Client: What surface does this antibody Fv cover on its target, a DUF2188 domain-containing protein from Janthinobacterium?

Target: MEEVILQIWKTASGQWAGRILRGDVEGGRVAGCTSKDDVEHQALEAGIEFDRIEMLGSMPPVQG

Starting design: VH: QVQLKESGPDLVQPSQTLSLTCTVSGFLLTRRNVHWVRQPPGKGLEWVGTLYRDGDTNYNSALKSRLSISRDTSKNQVFLKLSSLETEDTAMYYCTRAVPTSTTWSILAYWGQGTSVTVSS VL: DIQMTQTTSSLSASLGDRVTFSCRASQDISKHLNWYQQKPDGTVKLLIFYANRLYSGVPSRFSGSGSGTDYSLTIANLEQEDFATYFCQQAYSNTVTFGSGTKLEIK

Computed backbone of the complex, before any changes:
């Protein structure tokens, strides 16, 4: 069972965003969040769980 | 398909040790916290204790001296042992799984059906 | 330990009604407050987390509010399946404490 990571970063506009990473595969993104906690809460409202959180310095490139 | 199911004896005697098993599926015990919660007849929910995903534990202070929670990760089982039983330990016992957040200790999103335990001589 | 108080043990209401449940914490818990529904058969489900966030799959007629020490759960347009017992629970500390519950009964 692959580890699921919620990656969270602050956008250039000062909002918060995140994505789910299952192993090396991106599983979707959330954006326009008001805080780091809001990213986590929006995931949970959608029924999306993660094993750990990883903070990124900037938006990761979209996988290709 | 996260599932938790409690099992164990339904009738035990005072002074004995209660041994319950929570069998889980759909997640790894090394990745989620599992809690035991009980409810005496006609009363509210009472937290018994927590097994953290790293294997550490935290217990209700009122039960701590008689309580042990452990696991077997290879069998997907969490165990509750409560010694020196009293009639007041009669309750429905639930195991429940938390979902992780960075700021909240226990959001109990998944519950077993519960198992009824009567402590009577 | 943080005590959670639900002073009302039961409420009576009719289908289609709007009802509100109250919960008070013995100290500020900064919205780390969850709500659970327990059906008569013993089934327990999470409804609301972080005071006002709706857990996945929970109907939108459920809502939560509050901050500090005072919190509320509201059900709009009561349906038959909503007649159950409702518990609040603090998630502020590494201990877990529930309120005593409020039973919602059909009038």
């Amino acid at each position: 069972m692959e580890e699921v990571i919620l990656q969270i970063w602050k956008t250039a506009s000062g909002q918060w965003a995140g994505r789910i990473l299952r192993g090396d595969v991106e599983g979707g993104r959330v954006a326009g969040c008001t805080s780091k906690d809001d990213v986590e809460h929006q995931a949970l409202e959608a029924g999306i769980e993660f094993d750990r959180i990883e903070m990124l310095g900037s938006m990761p490139p979209v996988q290709g | 398909q996260v599932q938790l199911k409690e099992s164990g004896p339904d009738l035990v005697q005072p002074s004995q040790t209660l041994s319950l098993t929570c069998t889980v599926s759909g997640f790894l015990l090394t990745r989620r916290n599992v809690h035991w919660v009980r409810q005496p007849p006609g009363k509210g929910l009472e937290w018994v204790g927590t097994l953290y995903r790293d294997g550490d534990t935290n217990y209700n202070s009122a039960l701590k001296s008689r309580l042990s929670i452990s696991r077997d990760t290879s069998k997907n089982q969490v165990f509750l042992k409560l010694s020196s039983l009293e009639t007041e330990d009669t309750a429905m016992y639930y195991c429940t799984r938390a979902v992780p957040t960075s700021t909240t200790w226990s959001i109990l999103a998944y519950w077993g059906q519960g198992t009824s335990v009567t402590v009577s001589s | 330990d943080i005590q959670m108080t639900q002073t009302t043990s039961s409420l009576s209401a009719s289908l289609g009604d709007r009802v509100t449940f109250s919960c008070r914490a013995s100290q500020d818990i900064s919205k780390h407050l969850n709500w659970y529904q327990q059906k008569p058969d013993g089934t327990v489900k999470l409804l609301i987390f972080y005071a006002n966030r709706l857990y996945s799959g929970v109907p939108s007629r459920f809502s939560g509010s509050g901050s500090g020490t005072d919190y509320s759960l509201t059900i709009a347009n009561l349906e038959q399946e909503d007649f159950a017992t409702y518990f609040c629970q603090q998630a502020y500390s590494n201990t877990v404490t529930f309120g005593s519950g409020t039973k919602l009964e059909i009038k």

Consultant: It covers an acidic helix, the following stretch around E49, F50 and D51, and the N-terminus. Binder residues are marked heavy or light and numbered sequentially along each chain; unmarked residues are the target's. Every structure and binding outcome here comes from computation, not experiment.

Client: Round one combines heavy P100G in CDR-H3 with light R53S in CDR-L2. The proline rests on F50, while the arginine touches H41 and salt-bridges D38 and E45. What happens?

Consultant: The pair is predicted to bind worse. Serine hydrogen-bonds to E45 without either salt bridge, glycine only grazes the target, and heavy S102 loses its hydrogen bonds. Lost charge or a looser loop could be responsible.

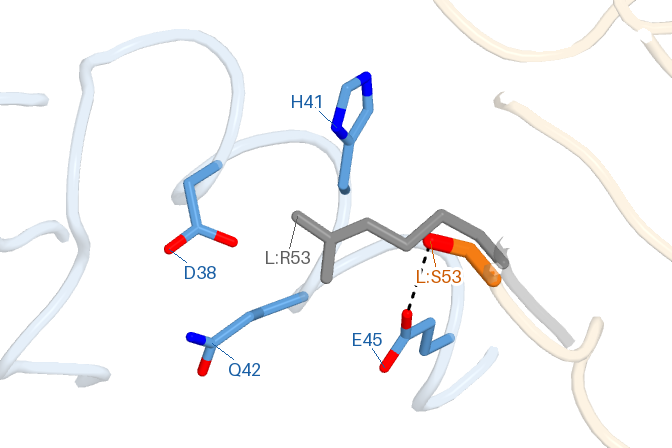
Light R53S beside D38, H41, Q42 and E45, with the old side chain gray, the new one orange and target residues blue. The close-ups each come from a single predicted structure, whose polar contacts are dashed; the text goes by what most predictions agree on, which may be fewer bonds.

Client: What about heavy R32N with heavy Y110H? The CDR-H1 arginine salt-bridges E49 and D51 and bonds to the F50 backbone; the CDR-H3 tyrosine hydrogen-bonds to E49.

Consultant: Predicted binding is far worse, with no reliable placement of the antibody. Both mutations alter partners of E49, so neither takes the blame alone.

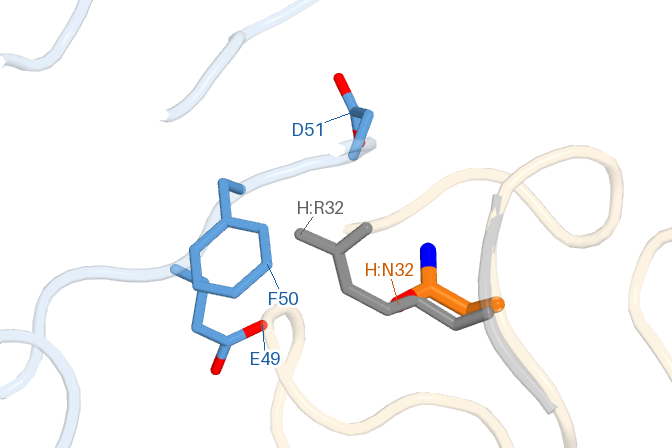
Heavy R32N, overlaid on the earlier pose, near E49, F50 and D51.

Client: And heavy S102N? This CDR-H3 serine hydrogen-bonds to K36 and E40.

Consultant: It is predicted to bind far worse, and its pose is uncertain. Asparagine may not reproduce serine's bonding geometry against the helix.

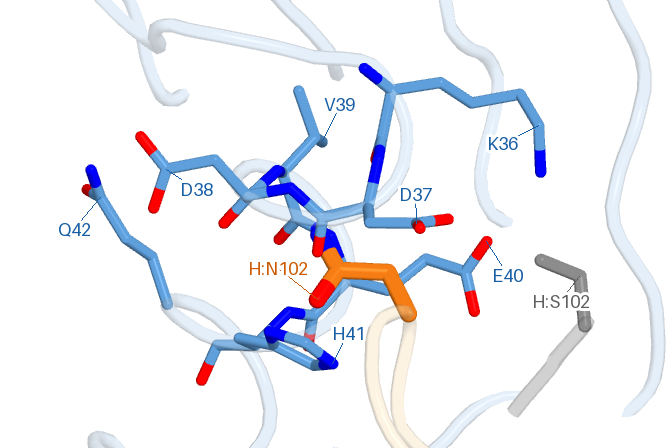
Heavy S102N, overlaid on the earlier pose, along K36 through Q42.

Client: Light F49, in the framework, lies against H41, L44 and E45. How does light F49T fare?

Consultant: Far worse in predicted binding, without a dependable pose. Threonine is probably too short to cover the helix as the ring does.

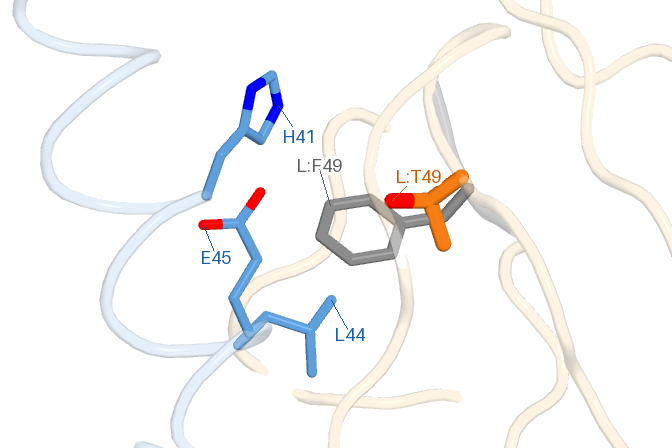
Light F49T, overlaid on the earlier pose, facing H41, L44 and E45.

Client: Next come heavy G26S in CDR-H1 and light L54R and S56M in CDR-L2. The original residues only brush M1, E45 and L44 through G47, respectively.

Consultant: This set is predicted to bind better and replaces the start as the current lead. Light M56 lies against A46 and G47 and makes a backbone hydrogen bond with E45, while the other two remain peripheral. Heavy T101 gains a bond to E40 as heavy S102 loses one to K36. Added nonpolar contact may help, but the three mutations aren't separated.

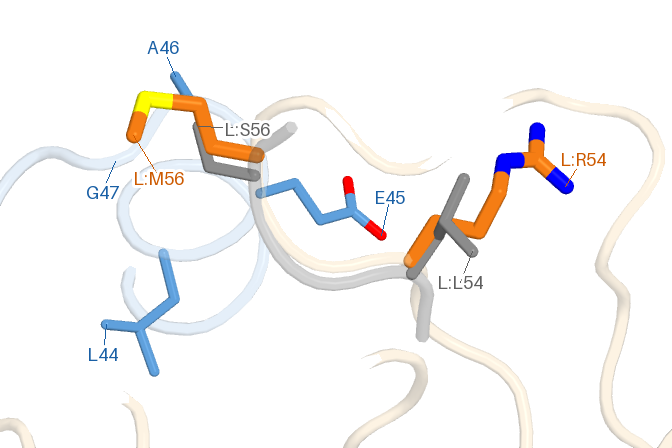
Light S56M and L54R beside L44, E45, A46 and G47.

Client: Suppose light M56S takes that methionine off A46 and G47?

Consultant: Predicted binding is about the same, and the current lead keeps methionine. Serine retains the backbone bond to E45, so the side-chain packing seems dispensable in this setting.

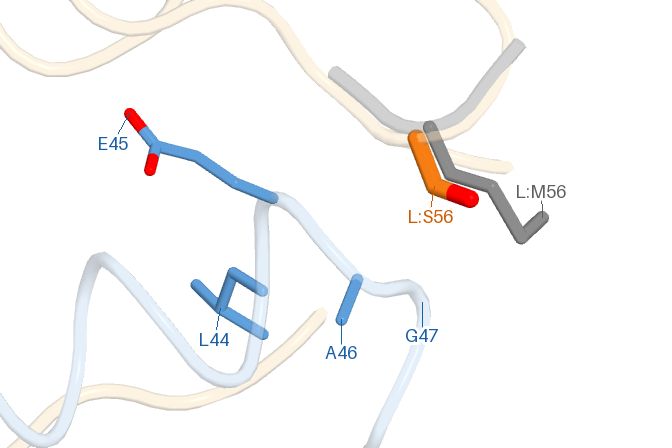
Light M56S near L44 through G47.

Client: Heavy R31 in CDR-H1 salt-bridges D51 and bonds to the backbone of M1 and E2. What does heavy R31E do?

Consultant: The variant is predicted to bind far worse and finds no convincing pose. Glutamate likely faces repulsion from E2, E3 and D51.

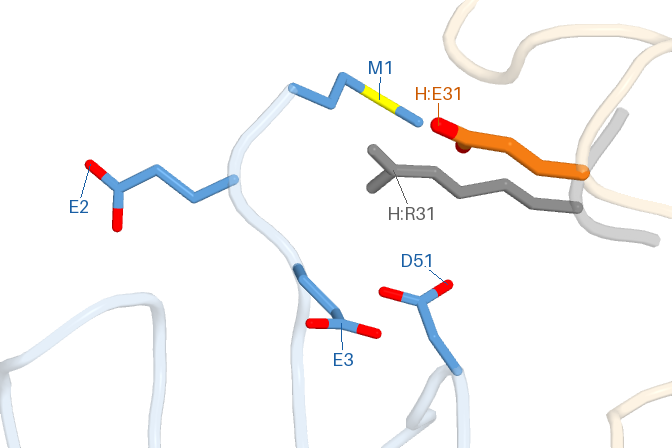
Heavy R31E with M1, E2, E3 and D51.

Client: How about heavy R32L with light M56S? That changes the arginine bridging E49 and D51 and the methionine on A46 and G47.

Consultant: Binding is predicted to be far worse, with contacts too uncertain to read. Since light M56S alone changes little in this lead, the loss points to heavy R32L, presumably because leucine cannot pair with the acids.

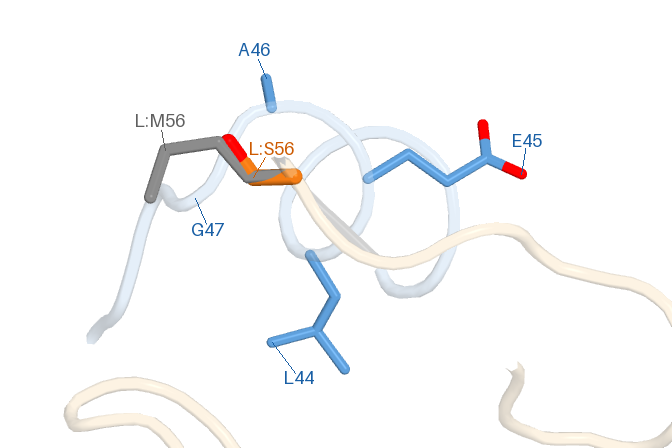
Light M56S, overlaid on the earlier pose, near L44 through G47.

Client: And heavy R97E, where CDR-H3 forms a salt bridge with E49?

Consultant: That is predicted to bind far worse, and no trustworthy complex emerges. An acid facing E49 probably turns attraction into repulsion.

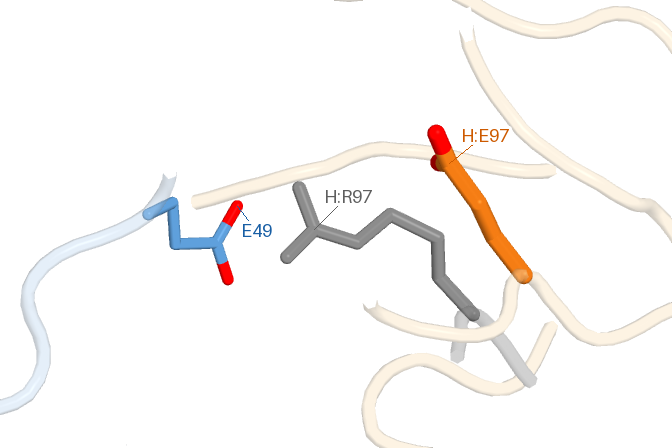
Heavy R97E opposite E49.

Client: Heavy P100 now touches E49 and F50. What follows from heavy P100Y?

Consultant: Predicted binding is better, making this the current lead. Tyrosine spreads across F50, D51 and R52. Heavy R32 regains its bond to the F50 backbone and heavy S102 its bond to K36, though heavy T101 and T103 lose helix contacts. The ring plausibly covers surface that proline cannot reach.

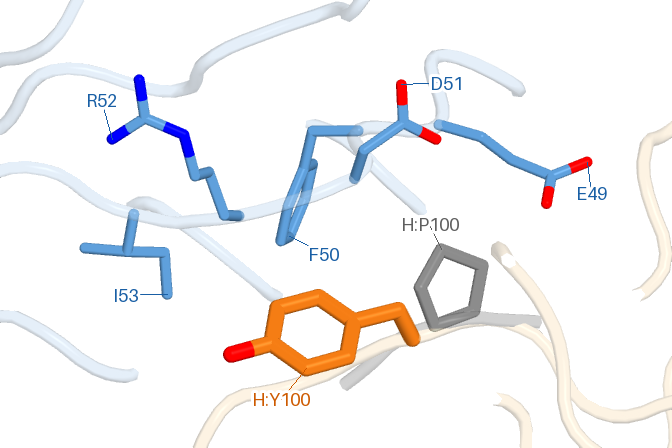
Heavy P100Y against E49 through I53.

Client: This round joins heavy R31F with light Y50N and R53H in CDR-L2. Heavy R31 holds the N-terminus and D51, light Y50 touches H41, and light R53 bridges D38 and E45.

Consultant: Together they are predicted to bind far worse. Phenylalanine lies against E2, E3 and D51, asparagine bonds to H41, and histidine to H41 and E45. Both arginines' salt bridges vanish, however, and heavy Y100 slips off F50 and R52. Neutral contacts seem a poor exchange for charge pairs here.

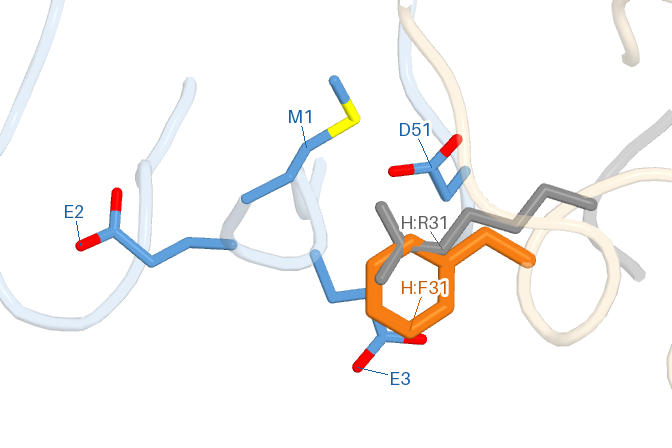
Heavy R31F beside M1, E2, E3 and D51.

Client: What of heavy R31Y with heavy Y100N, replacing that same arginine and the ring on F50, D51 and R52?

Consultant: The prediction is far worse binding. Heavy Y31 touches D51 without a salt bridge, and heavy N100 merely skims L44 and F50. Losing charge and losing aromatic coverage may both contribute.

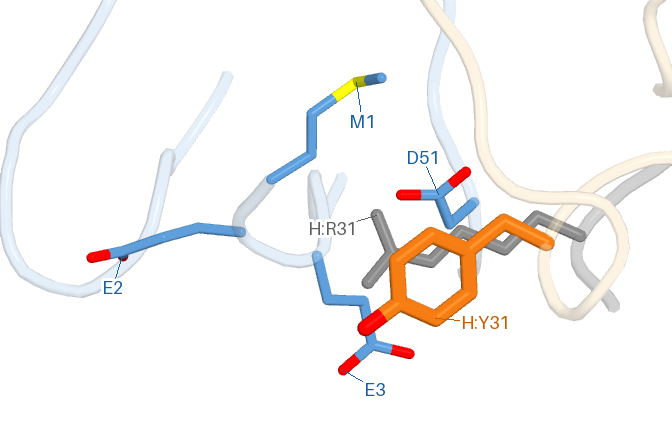
Heavy R31Y near M1, E2, E3 and D51.

Client: Light F49Y adds a hydroxyl to the ring on H41, L44 and E45. What is the result?

Consultant: It is predicted to bind far worse. Tyrosine bonds to the H41 backbone but loses packing against L44 and E45, and light M56 comes off A46. Accommodating the hydroxyl apparently costs more than the new bond returns.

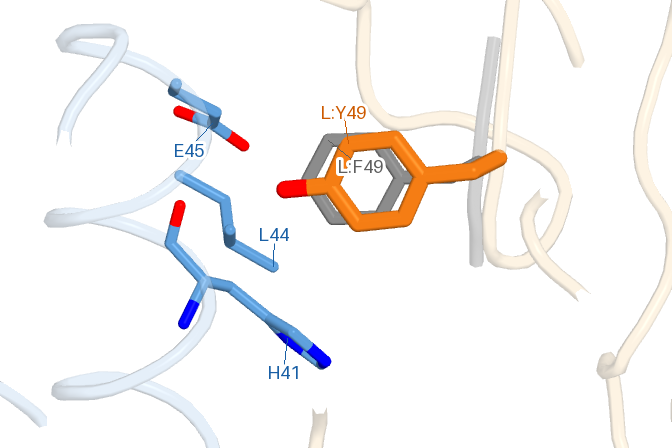
Light F49Y facing H41, L44 and E45.

Client: And light F49I with light Y50L, making both rings that touch H41 aliphatic?

Consultant: Worse binding is predicted. Leucine still meets H41, but isoleucine hardly reaches L44. With the threonine and tyrosine results, this suggests light position 49 suits a flat, wholly nonpolar ring.

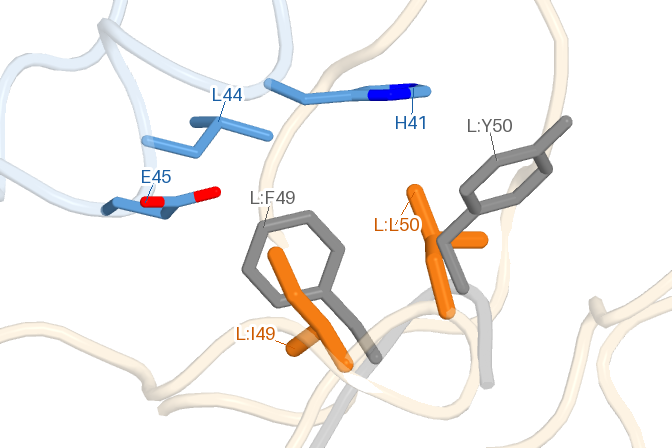
Light F49I and Y50L beside H41, L44 and E45.

Client: What does light M56S do now that heavy Y100 is present? The methionine still rests on A46 and G47.

Consultant: Here it is predicted to bind far worse. Serine only brushes L44 through G47 and lacks the backbone bond to E45 that it has in the earlier lead, which may make the lost packing matter more.

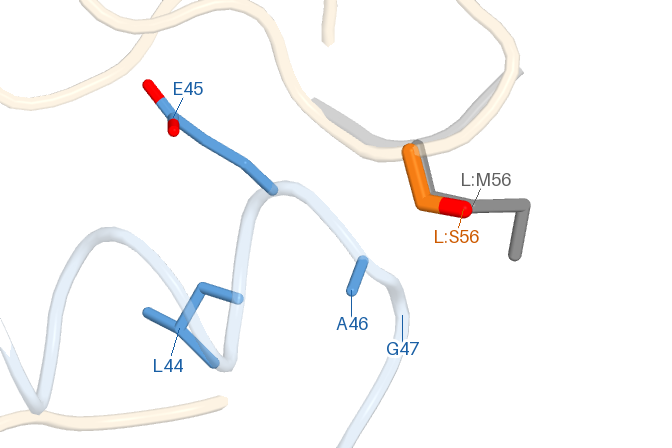
Light M56S alongside L44, E45, A46 and G47.

Client: Then heavy S26R with light R53P? The serine grazes M1; the arginine engages D38, H41 and E45.

Consultant: This pair comes out far worse in predicted binding. Heavy R26 stays marginal, and proline keeps only a contact with E45. The missing salt bridges are a likely cause, and proline may also strain CDR-L2.

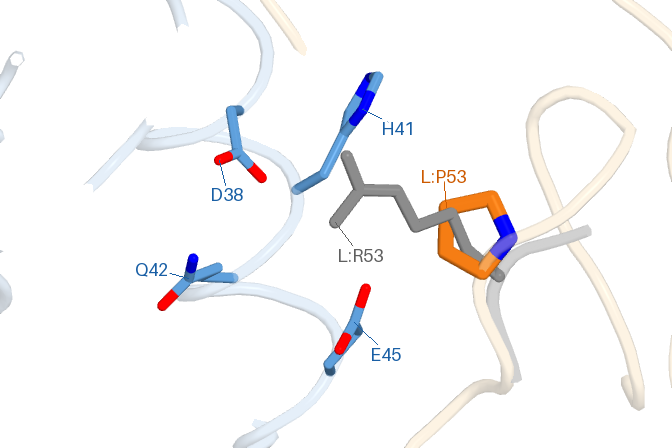
Light R53P near D38, H41, Q42 and E45.

Client: Consider heavy S26W, R31K and S102H. The existing residues respectively graze M1, hold the N-terminus and D51, and bond to K36 and E40.

Consultant: The trio is predicted to bind worse. Tryptophan finds no lasting contact. Lysine keeps the D51 salt bridge but not the N-terminal backbone bonds, while histidine keeps E40, touches I53 and loses K36. Charge alone may not replace arginine's hydrogen bonding, though its share is unresolved.

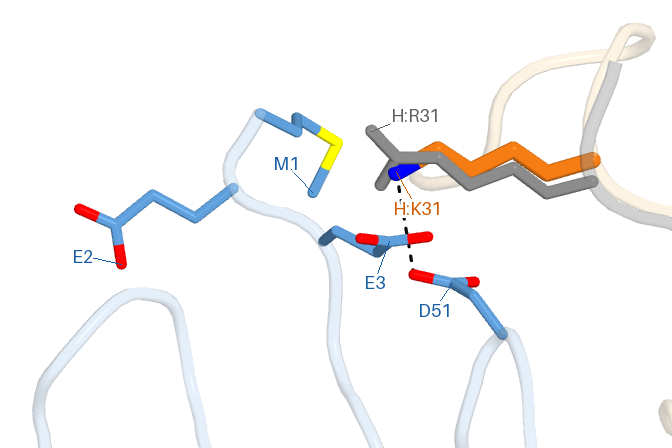
Heavy R31K with M1, E2, E3 and D51.

Client: What about heavy W105P with light M56S? The CDR-H3 tryptophan has no stable target contact, and the methionine lies on A46 and G47.

Consultant: This combination is predicted to bind better and becomes the current lead. Proline makes no stable contact either, and serine just skims the target. Since light M56S alone does far worse in the same lead, the gain points to heavy W105P. The contacts don't explain it; proline might favor a useful loop shape.

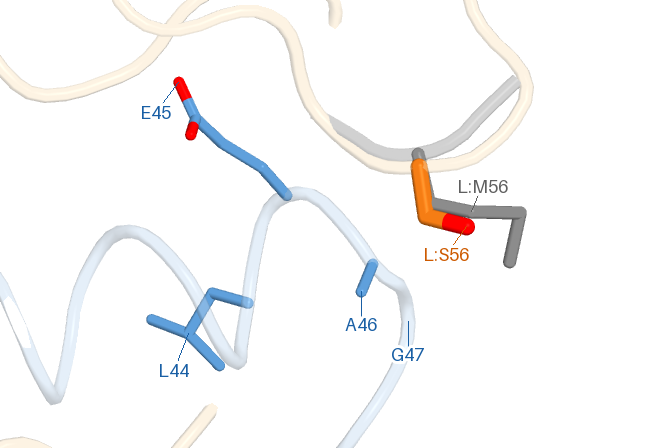
Light M56S next to L44 through G47.

Client: Which design is best overall?

Consultant: That one, which is predicted to bind far better than the start. It carries heavy G26S, P100Y and W105P plus light L54R, with light position 56 back to serine.

Final design: VH: QVQLKESGPDLVQPSQTLSLTCTVSSFLLTRRNVHWVRQPPGKGLEWVGTLYRDGDTNYNSALKSRLSISRDTSKNQVFLKLSSLETEDTAMYYCTRAVYTSTTPSILAYWGQGTSVTVSS VL: DIQMTQTTSSLSASLGDRVTFSCRASQDISKHLNWYQQKPDGTVKLLIFYANRRYSGVPSRFSGSGSGTDYSLTIANLEQEDFATYFCQQAYSNTVTFGSGTKLEIK

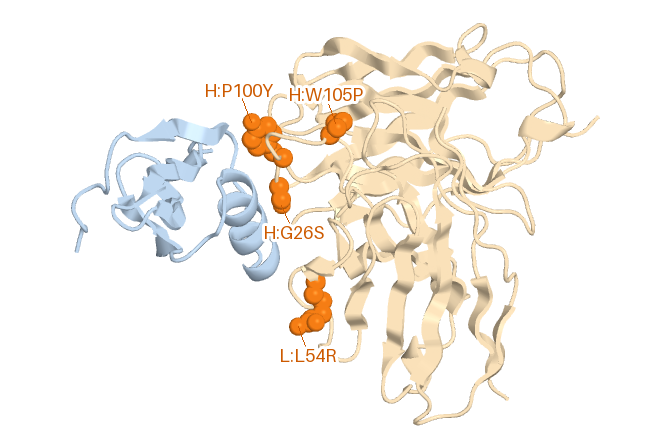
The final complex, with the target pale blue, the binder pale orange and side chains differing from the start as orange spheres.

Client: So what does this target want from a binder?

Consultant: The predictions favor arginines facing its acids: heavy R31, R32 and R97 around E49 and D51, and light R53 at D38 and E45. They also favor phenylalanine at light 49 against the helix, tyrosine at heavy 100 across F50 through I53, and a small hydrogen-bonding serine at heavy 102. Proline at heavy 105 appears to help indirectly, while methionine's value at light 56 depends on the surrounding design. They disfavor reversing or removing those positive charges, putting small residues at heavy 100, enlarging heavy 102, and shrinking or hydroxylating the ring at light 49.